Nanobody variants against bacterial ribonuclease HII

The target was bacterial ribonuclease HII: MIILGIDEAGRGPLSGPVVAAGVILDQDKIIDGLADSKKLTEKKRQSLYQQIITHAKAYTIVEISPQQIDELNILQATLKAMHQVANNLERQFDKVLVDGNKLPNWDYNSEAIVKGDSKIIEISAASILAKVHRDNICLEHDRLYPQYGFAKHKGYPTKEHLENIKKYGVLDIHRKSYKPVQVLLNE

The binder, numbered sequentially along its chain, began as this nanobody: QVQLQESGGGLVQAGGSLRLSCAASERTDGIYATGWYRQAPGKEREFVATILFVGVTYYADSVKGRFTISRDNAKNTVYLQMNSLKPEDTAVYYCAALYRVGSSLQLYWGQGTQVTVSS

Backbone model:
């Protein structure tokens, strides 16, 4: 049975895209360390990212923009990203396992797995791809807008991030539908 | 579609150096990362080095300190400078670029260039 694992990263941040990833692993190319997601250092996560890119049977990464998040809402944007992941890998899997408790509205043989990134190696691999890719986007944002601290807070609603939005303004990469951002737009 | 063209492979003695080049066939603004991978006969393809669009680099442990990845944006070209080469570095070297296509990211592979390190 060929399993597609799906997970996302970036539902909570005030800025940047939500990222979904899907991974189909090669049973003949074992990637050590996928089972222990809680103790991953940044260096180990980067190493696993490259091993997944190199050795997975198939994978895909999908971004949904802040503008689309604002149009849909974060739940529907996340489900849209996951749906596109499965569509991109159509006919390459027998069953799709999705992290969390909700599935996209689709016809695939599928199951939602609560805390699936700690239970299912395909979901763990997808979690790593989504996280690392989104962190790389935050490095791009930090280069473009060095005043906001994106490399450190990754867009999350830290005190630093909120203070910098108030001081320097709301950016196009901010999710204007999120309440902390809306409050600052109205001041 | 974007095509990647590797060059600079060849035969070199242990301790020598080579510089590989990876040129993109088209100018595109959607490149997130460009990397080098290698495959020795009878072995799995393995990661060597990558450079992100913002210039951050990562290296496999086996090449760290000996290999350097860099980018020339004016030429749409990524380089791999390989110093202190060992016979274990003998492989076909592949360039790969991660591109945005719509909302999705795709990895495109080059055809490969042979590097042979003799003792």
């Amino acid at each position: 049975m060929i399993i597609l694992g799906i997970d996302e990263a970036g539902r909570g941040p005030l800025s940047g895209p939500v990222v979904a990833a899907g991974v189909i692993l090669d049973q003949d190319k074992i990637i050590d360390g996928l089972a222990d997601s809680k103790k991953l250092t940044e260096k180990k996560r980067q190493s696993l990212y490259q091993q997944i890119i190199t050795h997975a049977k198939a994978y895909t990464i999908v971004e949904i923009s802040p503008q689309q998040i604002d149009e849909l809402n974060i739940l529907q944007a996340t489900l849209k990203a996951m749906h596109q992941v499965a569509n991109n890998l159509e006919r390459q899997f027998d069953k799709v396992l999705v992290d969390g408790n909700k599935l996209p509205n689709w016809d695939y043989n599928s199951e939602a797995i609560v805390k699936g990134d700690s239970k299912i190696i395909e979901i763990s691999a997808a979690s790593i791809l989504a996280k690392v890719h989104r962190d790389n986007i935050c490095l791009e944002h930090d280069r473009l807008y060095p005043q906001y601290g994106f490399a450190k807070h990754k867009g999350y609603p830290t005190k630093e991030h909120l203070e910098n939005i108030k001081k320097y303004g709301v950016l196009d990469i901010h999710r204007k539908s999120y309440k902390p951002v809306q409050v600052l737009l109205n001041e | 579609q974007v095509q990647l063209q590797e060059s600079g492979g060849g035969l070199v003695q242990a301790g020598g150096s080579l510089r590989l080049s990876c040129a993109a066939s088209e100018r595109t603004d959607g490149i997130y990362a460009t990397g080098w991978y290698r495959q020795a006969p009878g072995k799995e393809r393995e990661f060597v080095a990558t450079i992100l669009f913002v210039g951050v680099t990562y290296y496999a442990d086996s090449v760290k300190g000996r290999f350097t990845i860099s980018r020339d944006n004016a030429k749409n070209t990524v380089y791999l400078q390989m110093n202190s080469l060992k016979p274990e570095d003998t492989a076909v070297y592949y360039c790969a670029a991660l591109y945005r296509v719509g909302s999705s990211l795709q990895l495109y592979w080059g055809q490969g260039t042979q590097v042979t390190v003799s003792s």

All structures and binding effects here are model predictions, and experiments might show otherwise.

1. The first mutant carried Leu52Tyr in CDR2, where the leucine rested against target Asn136. Introducing it was predicted to lower binding sharply, so the starting nanobody remained the working design. The tyrosine still touched Asn136 and hydrogen-bonded to target Gln46, while binder Tyr32 gained a hydrogen bond to the backbone of target His133. These contacts did not explain the loss, although the larger ring may have been hard to accommodate.

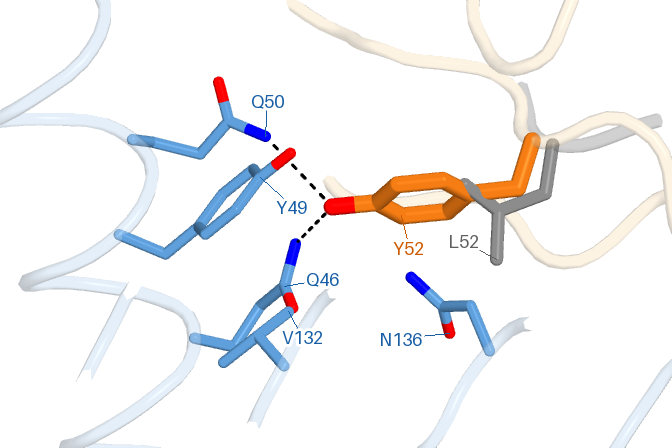
Leu52Tyr near target Gln46 and Asn136, with the old side chain gray, the new one orange and target residues blue. In every panel, a dashed line is a polar contact in that particular model; the discussion ignores those that don't recur across predictions.

2. Ser103Glu altered a CDR3 serine whose backbone hydrogen-bonded to that of target Glu63. The modelled complex was about as tight as with the working design, and the serine stayed. The glutamate kept the backbone bond, adding a hydrogen bond to target Gln68 and a salt bridge with target Lys80. Such polar contacts may only have repaid the cost of displacing water.

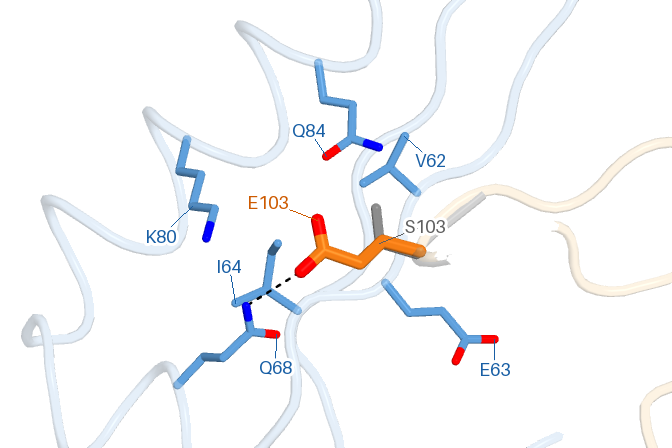
Ser103Glu with target Glu63, Gln68 and Lys80.

3. Ser103Arg put a positive charge on the same residue, beside its backbone bond to target Glu63. The mutation severely compromised predicted affinity and was dropped. The arginine could not be placed reliably, so the cause was uncertain, but repulsion from target Lys80 would fit the tolerance of serine and glutamate.

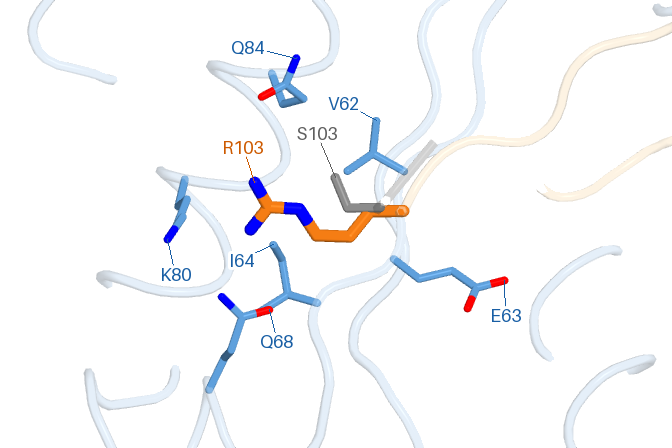
Ser103Arg with target Glu63, Gln68 and Lys80.

4. Phe53Lys replaced a CDR2 ring that only grazed target Glu140 and Arg143. It left predicted complex formation essentially unaffected and was not kept. The lysine formed a salt bridge with Glu140, perhaps too exposed to water to contribute much.

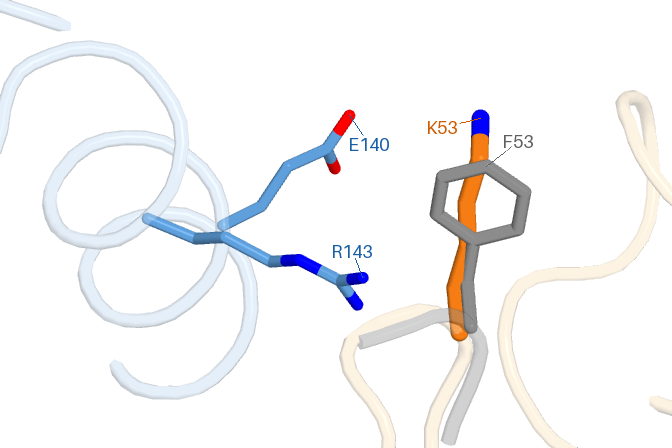
Phe53Lys beside target Glu140 and Arg143.

5. Leu105Phe enlarged a CDR3 residue that lay against target Ile61 and His133 and shared a backbone hydrogen bond with Ile61. Introducing it raised predicted binding, and this mutant became the working design. The phenylalanine preserved those contacts and also reached target Glu63, while binder Tyr32 gained a hydrogen bond to the His133 backbone. The broader side chain may have fitted this surface better, at least alongside the binder residues then present.

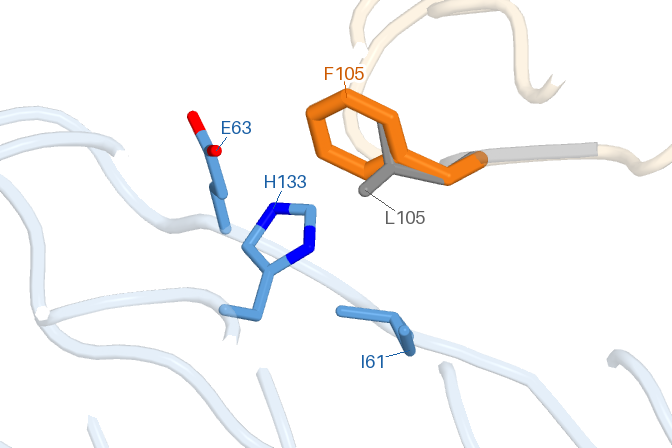
Leu105Phe among target Ile61, Glu63 and His133.

6. Tyr32Met/Ala33Glu changed adjacent CDR1 residues. Tyr32 had packed against and hydrogen-bonded to target His133 and Asn136, whereas Ala33 had no lasting contact. The complex was predicted to be tighter, and both mutations entered the working design. Met32 kept only the packing on His133, and Glu33 hydrogen-bonded to target Tyr49. Elsewhere, binder Arg45 lost a backbone hydrogen bond to target His55, and binder Asp61 lost a salt bridge with target Lys43. A carboxylate is a good partner for a tyrosine hydroxyl and may have outweighed these losses, but neither mutation was tested alone.

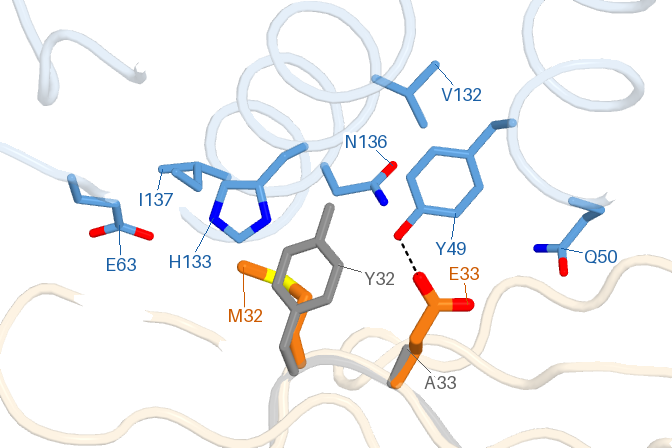
Tyr32Met/Ala33Glu with target Tyr49, His133 and Asn136.

7. Leu107Met exchanged a CDR3 leucine in light contact with target Ile53 and Tyr59. The mutation boosted computed affinity and was carried forward. The methionine touched the same residues just as lightly, so the contacts did not account for the gain. Its flexible, unbranched chain may have settled more easily against this hydrophobic patch.

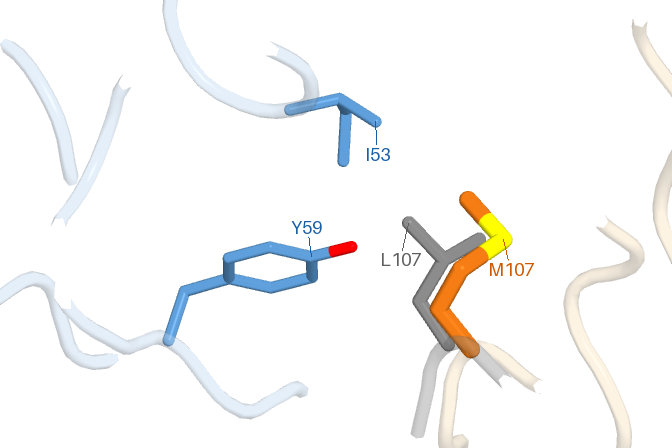
Leu107Met beside target Ile53 and Tyr59.

8. Phe105Leu restored the original residue where the ring lay against target Ile61, Glu63 and His133. The reversal left modelled complex formation about the same, and Phe105 was retained. The leucine now reached all of these residues and kept the backbone bond to Ile61, although binder Glu33 stopped packing against target Tyr49. The earlier advantage of phenylalanine therefore seemed to depend on the surrounding sequence.

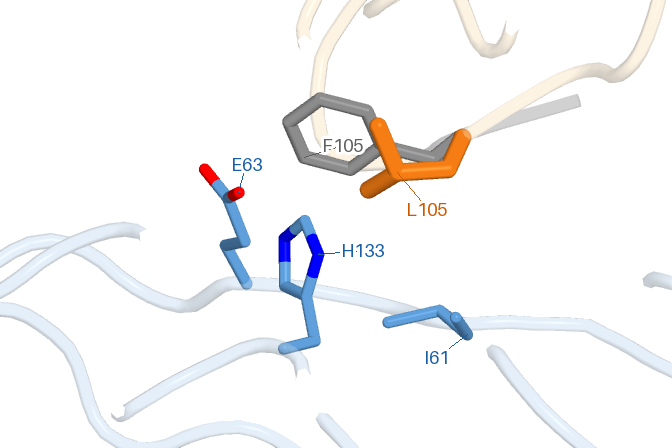
Phe105Leu among target Ile61, Glu63 and His133.

9. Ser104Lys/Phe105Ser replaced both that ring and the adjacent serine, which hydrogen-bonded to target Asn88. Introducing the pair was predicted to leave binding intact, and the working design stood. Lys104 lay against Asn88, while Ser105 kept the backbone bond and hydrogen-bonded to target His133. Binder Arg100 gained packing on target Glu63 and a salt bridge with target Glu140, but binder Glu33, Tyr37 and Phe53 lost some packing. Gains and losses may have cancelled, or the backbone at position 105 may have mattered more than its side chain.

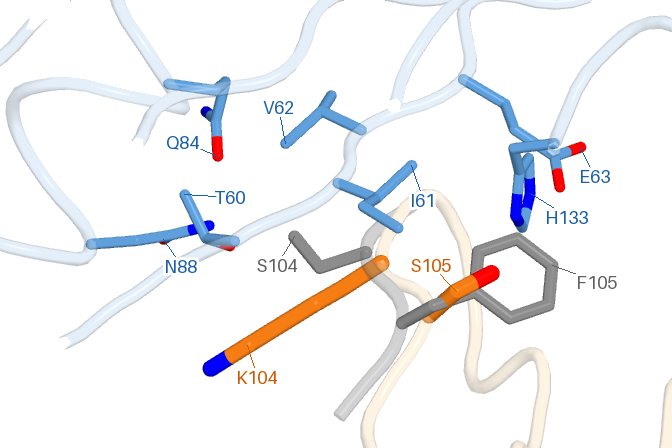
Ser104Lys/Phe105Ser with target Ile61, Asn88 and His133.

10. Ser104Thr added a methyl group to the serine bonded to target Asn88. The computed complex was about as tight as with the working design, which kept its serine. The threonine made the same hydrogen bond, probably explaining the tolerance, although binder Glu33 again lost its packing on target Tyr49.

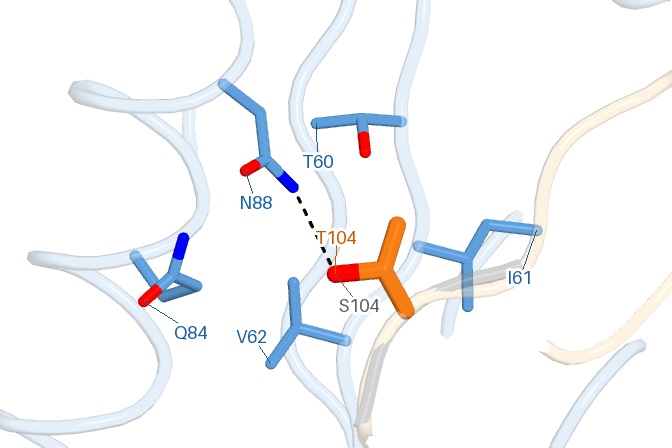
Ser104Thr near target Val62, Gln84 and Asn88.

11. Tyr58His/Phe105Ile changed a CDR2 tyrosine resting on target Gln46 and the CDR3 ring touching target Ile61, Glu63 and His133. The mutations spared predicted affinity but were not adopted. His58 still lay against Gln46, and Ile105 lost only the Glu63 contact. Binder Glu33 gained a hydrogen bond to target Gln50 and binder Arg100 a salt bridge with target Glu140, while binder Glu33, Tyr37 and Phe53 shed some packing. Each replacement apparently preserved most of its predecessor's role, though opposing effects could not be excluded.

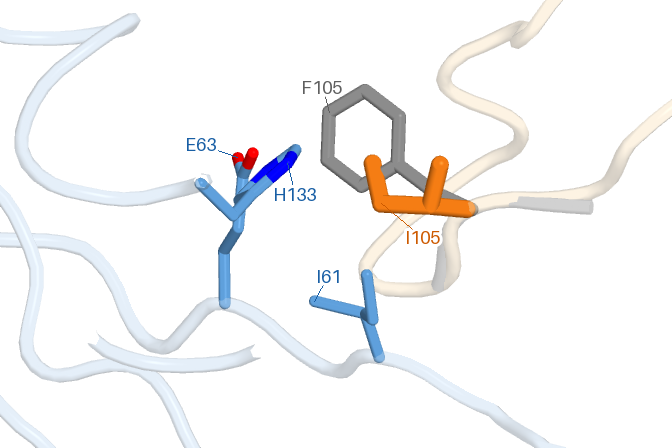
Phe105Ile among target Ile61, Glu63 and His133.

12. Met32Phe/Ser104Asp altered the methionine lying on target His133 and the serine bonded to target Asn88. Together they had little predicted effect on complex formation, and neither was kept. Phe32 spread across target His133, Asn136, Ile137 and Glu140, and Asp104 maintained the bond to Asn88. Binder Arg100 gained a salt bridge with Glu140, but packing was lost between binder Phe53 and Glu140 and between binder Glu33 and target Tyr49. The wider footprint may simply have redistributed the interactions.

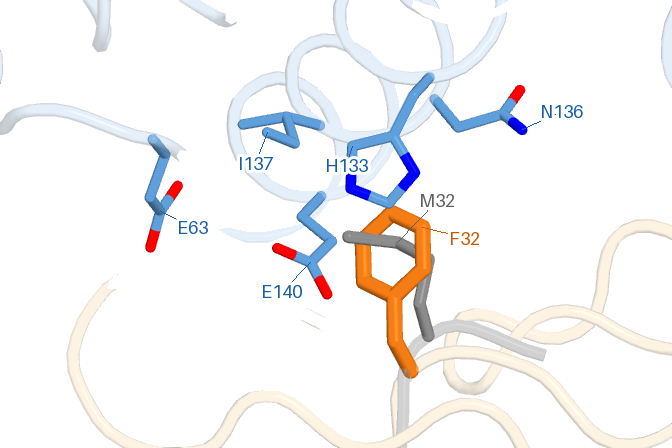
Met32Phe with target His133, Asn136, Ile137 and Glu140.

13. Tyr58Leu put an aliphatic side chain in place of the ring resting on target Gln46. Introducing it lowered predicted binding, so the tyrosine stayed. The leucine scarcely reached Gln46, and binder Glu33 and Tyr37 lost their packing on target Tyr49 and Ile53, respectively. Those two losses had also occurred in the tolerated mutant containing His58, which suggested that a flat ring against the glutamine was the important feature.

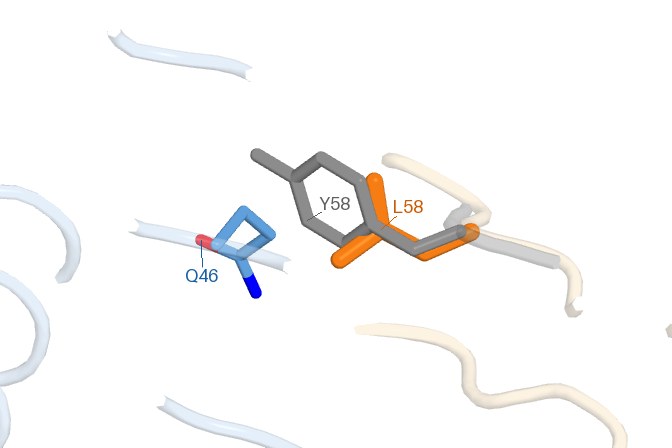
Tyr58Leu beside target Gln46.

14. Phe53Ser removed a ring that, in the working design, lay against target Glu140. The modelled complex was neither clearly tighter nor looser, and the mutation was set aside. The serine hydrogen-bonded to Glu140 instead. Together with the earlier lysine, this pointed to a permissive position.

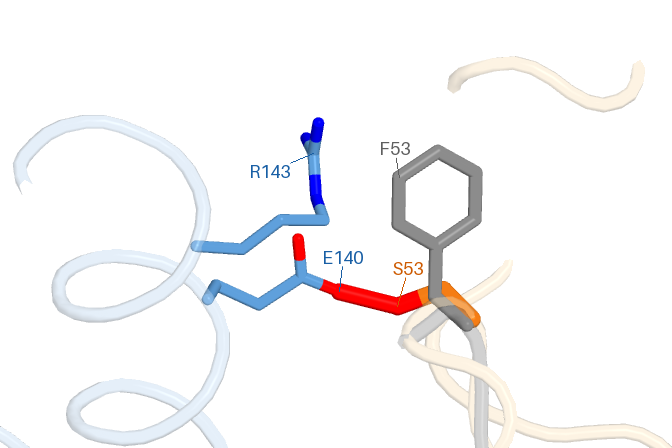
Phe53Ser beside target Glu140 and Arg143.

15. Gln106Ile changed a CDR3 residue with no persistent target contact. It left predicted complex formation much as it was and was not carried forward. The isoleucine made no lasting contact either, probably because this side chain faced away from the target.

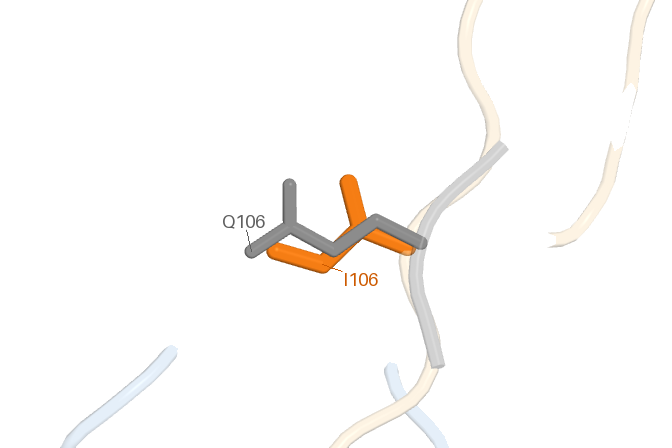
Gln106Ile, with no target residue near enough to be drawn.

The best design overall was Tyr32Met/Ala33Glu/Leu105Phe/Leu107Met, predicted to bind far better than the starting nanobody through a confidently modelled interface. Its sequence was: QVQLQESGGGLVQAGGSLRLSCAASERTDGIMETGWYRQAPGKEREFVATILFVGVTYYADSVKGRFTISRDNAKNTVYLQMNSLKPEDTAVYYCAALYRVGSSFQMYWGQGTQVTVSS

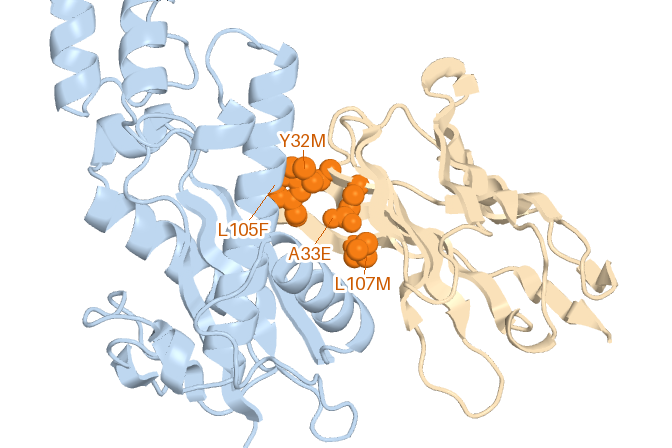
The final complex, with the target pale blue, the binder pale orange and the side chains that differ from the start as orange spheres.

For this target, the predictions favored a CDR3 whose backbone at positions 103 and 105 paired with the target strand at Glu63 and Ile61. Serine or glutamate suited binder position 103, and a small hydrogen-bonding residue at 104 served target Asn88. Phenylalanine at 105 helped initially, although leucine later matched it. Methionine was preferred to leucine at 107, beside target Ile53 and Tyr59.

In CDR1, the predictions favored Met32 and Glu33 as a pair, offering packing to target His133 and a hydrogen bond to target Tyr49. In CDR2 they favored leucine at 52 against target Asn136 and an aromatic ring at 58 against target Gln46. Binder Val54, Arg100 and framework residues Tyr37, Glu44, Arg45 and Phe47 also formed part of the interface but were never varied, while positions 53 and 106 accepted the replacements tried.

The choices to avoid were tyrosine at 52, arginine at 103 and, less severely, leucine at 58. Added salt bridges at 53 or 103 brought no predicted gain in affinity.